Student: What surface of the target does this nanobody cover?

Tutor: A largely helical face of an HTH lysR-type domain-containing protein from an unclassified Cupriavidus, mixing hydrophobic and charged side chains. The structures are computed, and so is every judgment of whether a change helps binding.

Student: I have the sequences, each numbered sequentially rather than by an antibody scheme.

Target: MKLISLHALVLFVEHGDIISAAKAANLQPSRIRYQLRLLEDNLCAPLIKKYRGKCLPTPLGREIYGKAVRTLAMWGAILEDSRRGNSTPTGQSADLLPGEVFGDSAE

Starting nanobody: QVQLQESGGGLVQPGGSLRLSCAASGSISWLIGVGWYRQPPGKQREWVATIYIGGRIKYADSVKGRFAISRDNAKNTVYLQMNDLKPEDTAVYYCNAQSYDSRSWGQGTQVTVSS

Each trial is compared with the template, the best design so far. Would Arg56→Ile tighten or loosen the grip on the target?

Tutor: Tighten it, by prediction. In CDR2, Arg56 has no stable partner, whereas isoleucine rests against the target's Val69 and Ala73 as the nanobody repositions. That nonpolar patch probably suits a hydrocarbon better than a charge. The mutation enters the template.

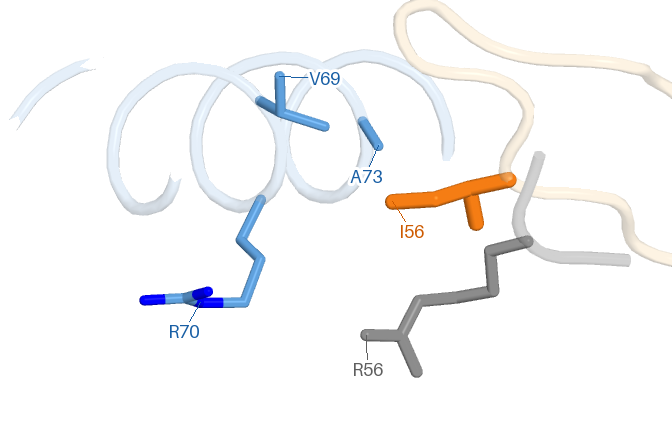
Arg56→Ile near target Val69, Arg70 and Ala73, with the old side chain gray, the new one orange and target residues blue. The close-ups each come from a single predicted structure, whose polar contacts are dashed; the text goes by what most predictions agree on, which may be fewer bonds.

Student: Is the Ile53→Val + Lys58→Arg variant a stronger or weaker binder than the template?

Tutor: Much stronger, as modelled. Both sit in CDR2. The smaller Val53 keeps the target's His7 and Leu72 but releases Val10 and Ala73. Lys58 only grazes target Ala77; arginine lies against it and forms a salt bridge with Asp81, though near the like-charged Arg84. This trial cannot divide the credit, and both are kept.

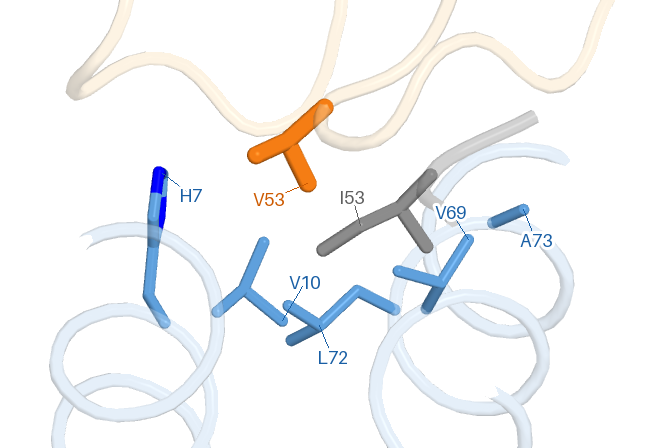
Ile53→Val beside target His7, Val10, Leu72 and Ala73.

Student: Which direction does affinity move with Leu31→Ile + Arg103→Glu?

Tutor: Upward, the predictions say. In CDR1, residue 31 goes from brushing the target's His7 to a backbone hydrogen bond with it. In CDR3, Arg103 crowds the target's positive Arg83, while glutamate pairs with Arg84. Trading repulsion for attraction plausibly helps, though neither mutation is isolated. Both join the template.

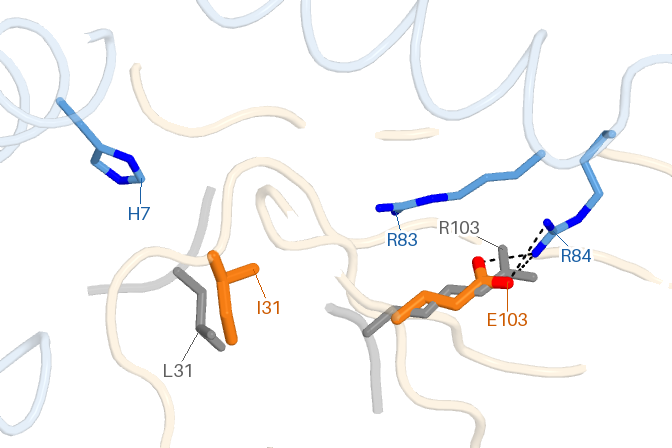
Leu31→Ile and Arg103→Glu with target His7, Arg83 and Arg84.

Student: Would Arg58→Ile tighten or loosen the grip?

Tutor: Neither, likely. In this template, Arg58 touches the target's Ala77 and Leu96, and its salt bridge is with Glu80. Isoleucine trades these for contact with Ser93 and Leu96, so the bridge seems dispensable. The template stands.

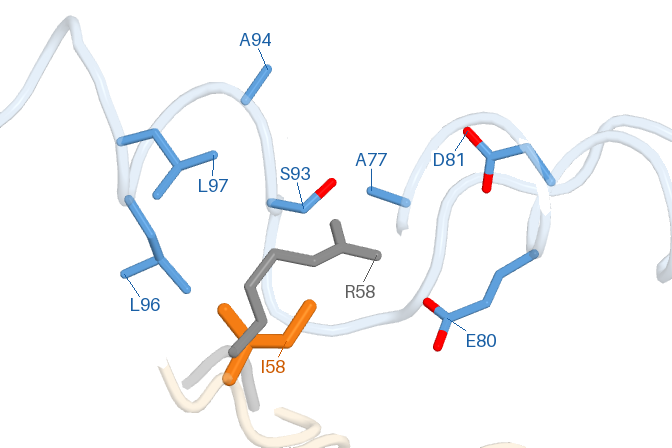
Arg58→Ile near target Ala77, Glu80, Ser93 and Leu96.

Student: Is Tyr52→Asp + Ser102→Glu stronger or weaker?

Tutor: Far weaker, by prediction. CDR2's Tyr52 lies over the target's Ala73 and Gly76 and hydrogen-bonds to Glu80, while the backbone of CDR3's Ser102 bonds to Arg83. The variant has no reliable placement, so its contacts are unknown. Aspartate near Glu80 may be repelled, but either mutation could contribute.

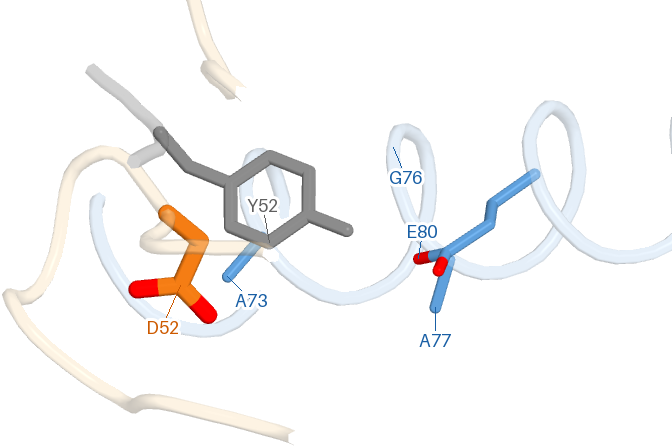
Tyr52→Asp with target Ala73, Gly76, Ala77 and Glu80.

Student: Where does affinity go with Arg58→Gly?

Tutor: Nowhere; computed affinity stays about level. Glycine gives up arginine's contacts, while the nanobody shifts and its Ile32 meets the target's Leu72, Trp75 and Gly76, perhaps compensating. Arg58 stays.

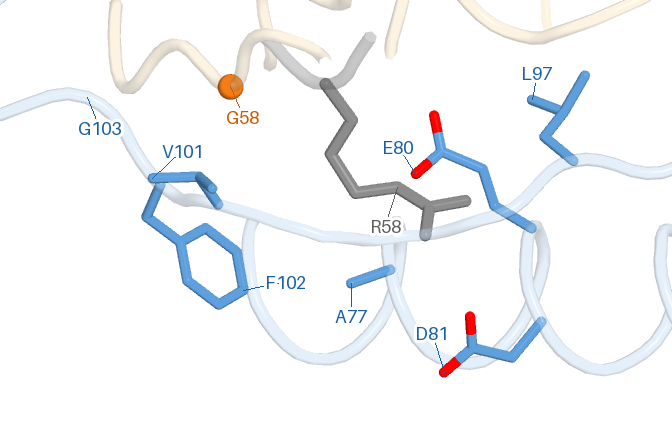
Arg58→Gly near target Ala77, Glu80 and Asp81.

Student: Would Val53→Ser + Gln98→Trp tighten or loosen the hold?

Tutor: Loosen it, as modelled. Ser53 hydrogen-bonds to the target's His7 but loses valine's contact with Leu72. In CDR3, Gln98 touches target Leu79 and hydrogen-bonds to Arg83; tryptophan instead leans on Gly76, Glu80 and Arg83. Backbone bonds from the nanobody's Ser99, Tyr100 and Ser102 to Arg83 vanish too. Lost hydrophobic contact or a disturbed loop could be responsible.

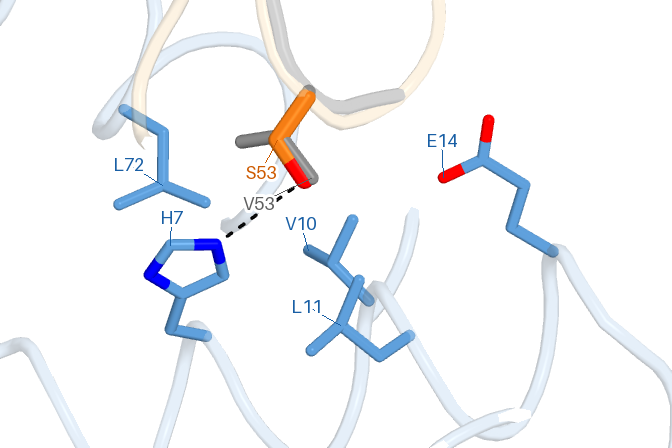
Val53→Ser beside target His7 and Leu72.

Student: Is Tyr52→Asp + Ser99→Gly a stronger or weaker binder?

Tutor: Weaker, the predictions say. Of tyrosine's partners, Asp52 retains only the target's Ala73. Gly99 loses serine's backbone bond to target Arg83 and merely skims Leu79, and the nanobody's Tyr100 and Ser102 release Arg83 as well. Both the missing ring and a floppier CDR3 are suspects.

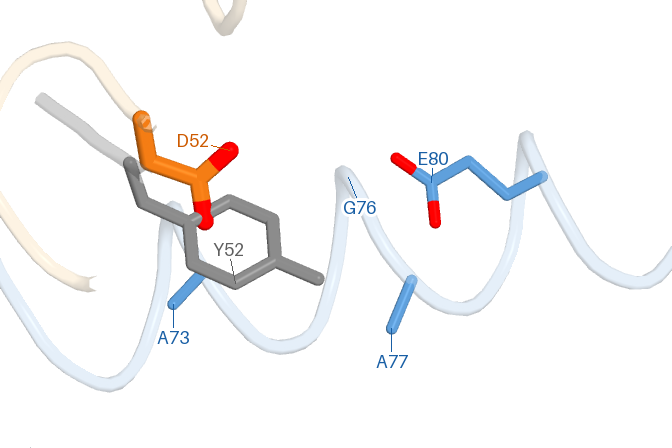
Tyr52→Asp against target Ala73, Gly76, Ala77 and Glu80.

Student: Which way does affinity move with Gly54→Leu?

Tutor: Steeply downward, by prediction. This CDR2 glycine sits lightly against target residues including Glu14, Tyr65 and Val69. Leucine presses on Glu14 and Val69, but the nanobody moves, its Ile56 leaving target Arg70 and its framework Asn73 leaving His15. There may be no room for a side chain.

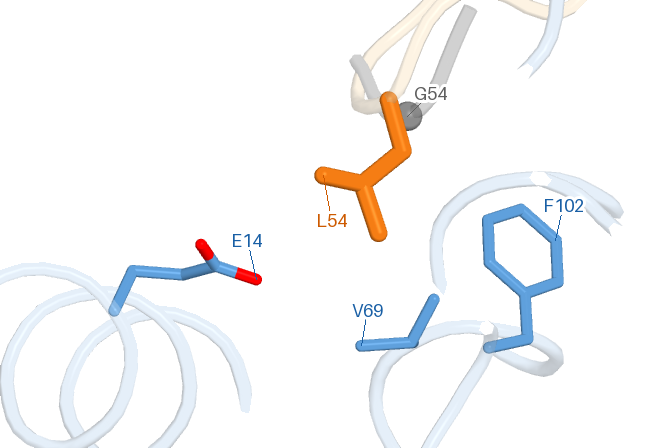
Gly54→Leu near target Glu14 and Val69, with the old binder overlaid on the new pose.

Student: Would the polar Gly54→Asn tighten or loosen the grip?

Tutor: Loosen it greatly, as computed. Asparagine contacts the target's Glu14 and Val69 and hydrogen-bonds to Tyr65, yet the nanobody again moves, losing His15 and CDR3 backbone bonds to Arg83. Since polar and nonpolar replacements both suffer, glycine's size or backbone freedom probably matters.

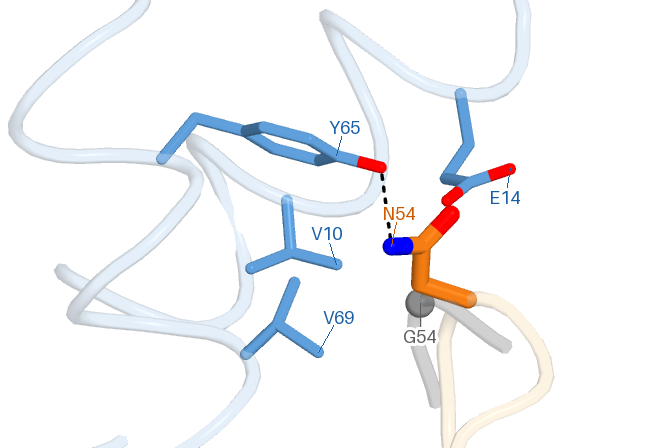
Gly54→Asn among target Val10, Glu14, Tyr65 and Val69.

Student: Is Arg58→Leu stronger or weaker than the template?

Tutor: Neither; it is predicted to be about on par. Leucine loses the target's Ala77 and Glu80 and just brushes Leu96, again suggesting that arginine's contacts add little.

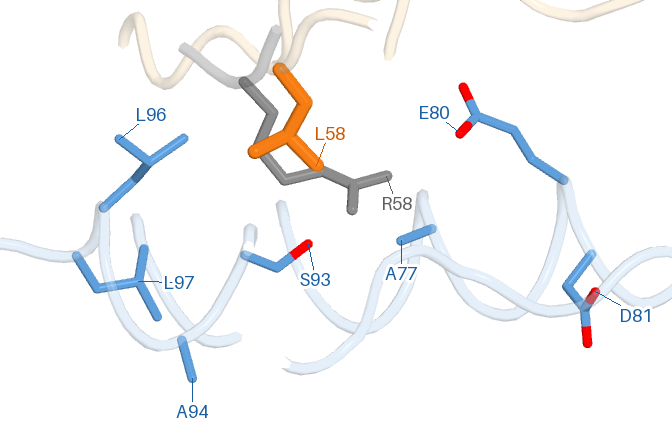
Arg58→Leu near target Ala77, Glu80 and Leu96.

Student: Which direction does affinity take with Tyr52→Val + Tyr100→Gly?

Tutor: Sharply downward, as modelled. CDR3's Tyr100 nestles against the target's Leu3, Ile4, His7 and Trp75, and hydrogen-bonds to His7. With that ring and Tyr52's both gone, no dependable arrangement emerges. Two anchors are probably lost together.

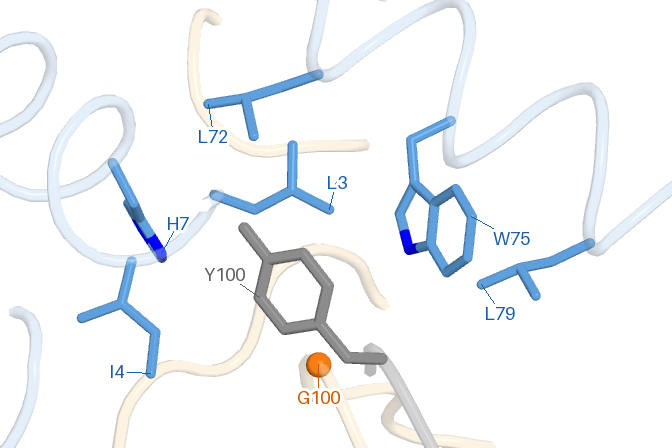
Tyr100→Gly with target Leu3, Ile4, His7 and Trp75.

Student: Would Tyr100→Leu + Asp101→Ser tighten or loosen the hold?

Tutor: Loosen it greatly, by prediction. Leu100 keeps the target's Leu3 and Ile4 and makes a backbone bond to Trp75, but loses His7. Asp101 grazes target Arg83, while serine finds no lasting partner, and CDR3's backbone bonds to Arg83 disappear. Hydrophobicity alone may not replace tyrosine, though the lost negative charge could also matter.

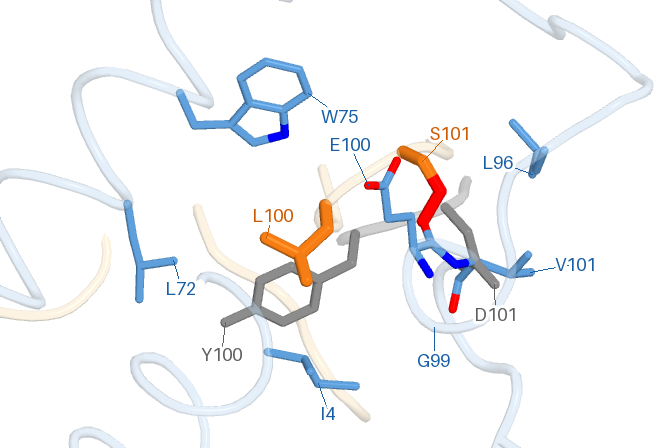
Tyr100→Leu and Asp101→Ser with target Ile4, Leu72 and Trp75, the old binder overlaid on the new pose.

Student: Is Arg58→Ser a stronger or weaker binder?

Tutor: Neither, likely. Serine makes no persistent contact in place of arginine's with the target's Ala77, Glu80 and Leu96, so a small polar residue appears sufficient.

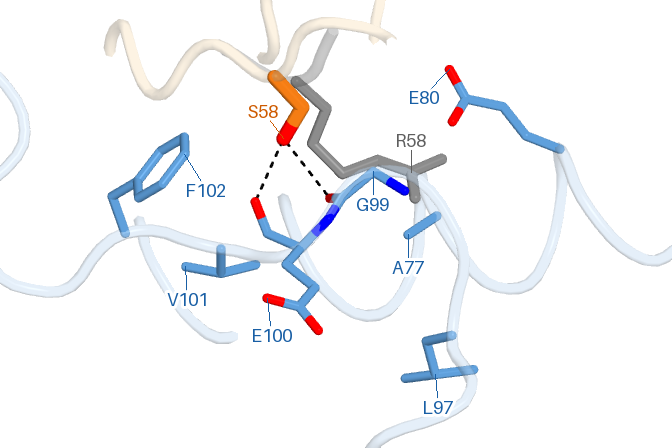
Arg58→Ser near target Ala77 and Glu80.

Student: Which way does affinity move with Tyr52→Val alone?

Tutor: Downward, the predictions say. Valine keeps the target's Ala73 but loses Gly76 and Glu80, hydrogen bond included. This isolates a cost of replacing Tyr52, probably from lost reach. The drop is smaller than with Tyr100→Gly added, so Tyr100 appears to count too.

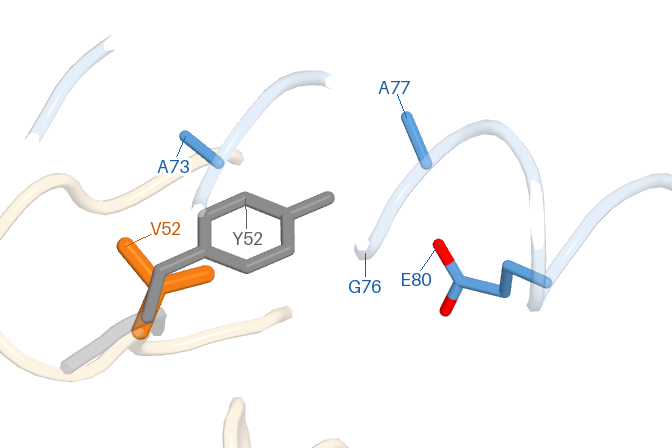
Tyr52→Val beside target Ala73, Gly76 and Glu80.

Student: Would Arg58→Lys tighten or loosen the grip?

Tutor: Neither, as computed. Lysine keeps the charge but none of arginine's steady contacts. Since this restores the starting residue without clear cost, Ile53→Val probably supplied most of the gain when the two came together, although the template has changed since.

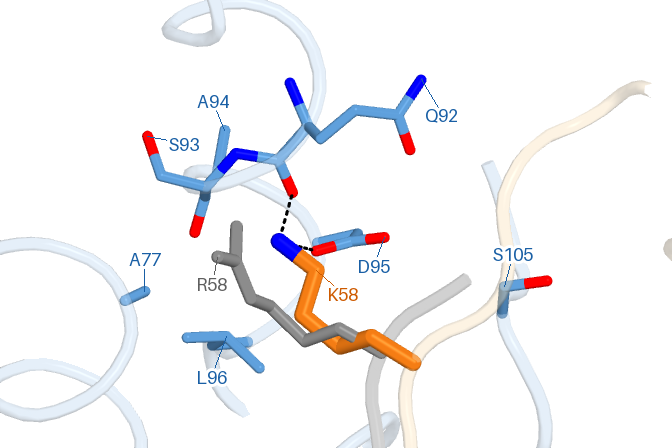
Arg58→Lys near target Ala77, Ser93 and Leu96.

Student: So which design is best overall?

Tutor: The template carrying Leu31→Ile + Ile53→Val + Arg56→Ile + Lys58→Arg + Arg103→Glu. It is predicted to bind far better than the start, with a confidently modelled interface.

Final nanobody: QVQLQESGGGLVQPGGSLRLSCAASGSISWIIGVGWYRQPPGKQREWVATIYVGGIIRYADSVKGRFAISRDNAKNTVYLQMNDLKPEDTAVYYCNAQSYDSESWGQGTQVTVSS

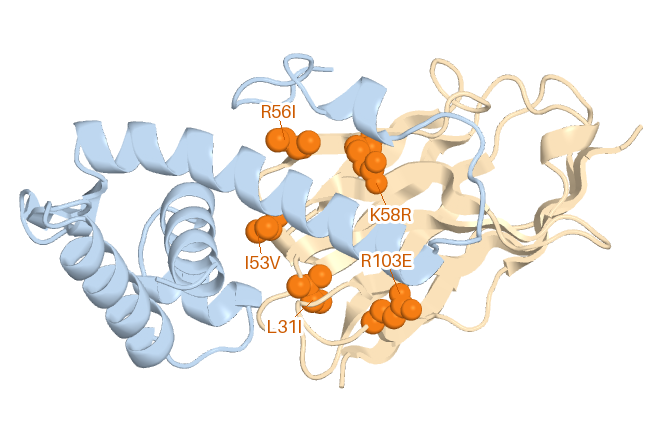
The final complex, target pale blue and nanobody pale orange, with side chains that differ from the start as orange spheres.

Student: What does this target want from a binder?

Tutor: The predictions favor tyrosines at nanobody positions 52 and 100, the first reaching across the target's Ala73 and Gly76 to Glu80, the second joining Leu3, Ile4, His7 and Trp75. They favor compact hydrophobic residues nearby: Ile56 against target Val69 and Ala73, and probably Val53 against His7 and Leu72. The nanobody's Trp30 also covers a hydrophobic patch around target Ile4 and Leu11, though no trial varies it.

Facing the target's Arg83 and Arg84, they lean toward an acidic residue at 103 and a CDR3 that keeps its backbone hydrogen bonds, on evidence from paired mutations. Position 58 tolerates every replacement tried. What they argue against is shrinking either tyrosine, or putting a side chain in place of Gly54, even one that makes new contacts.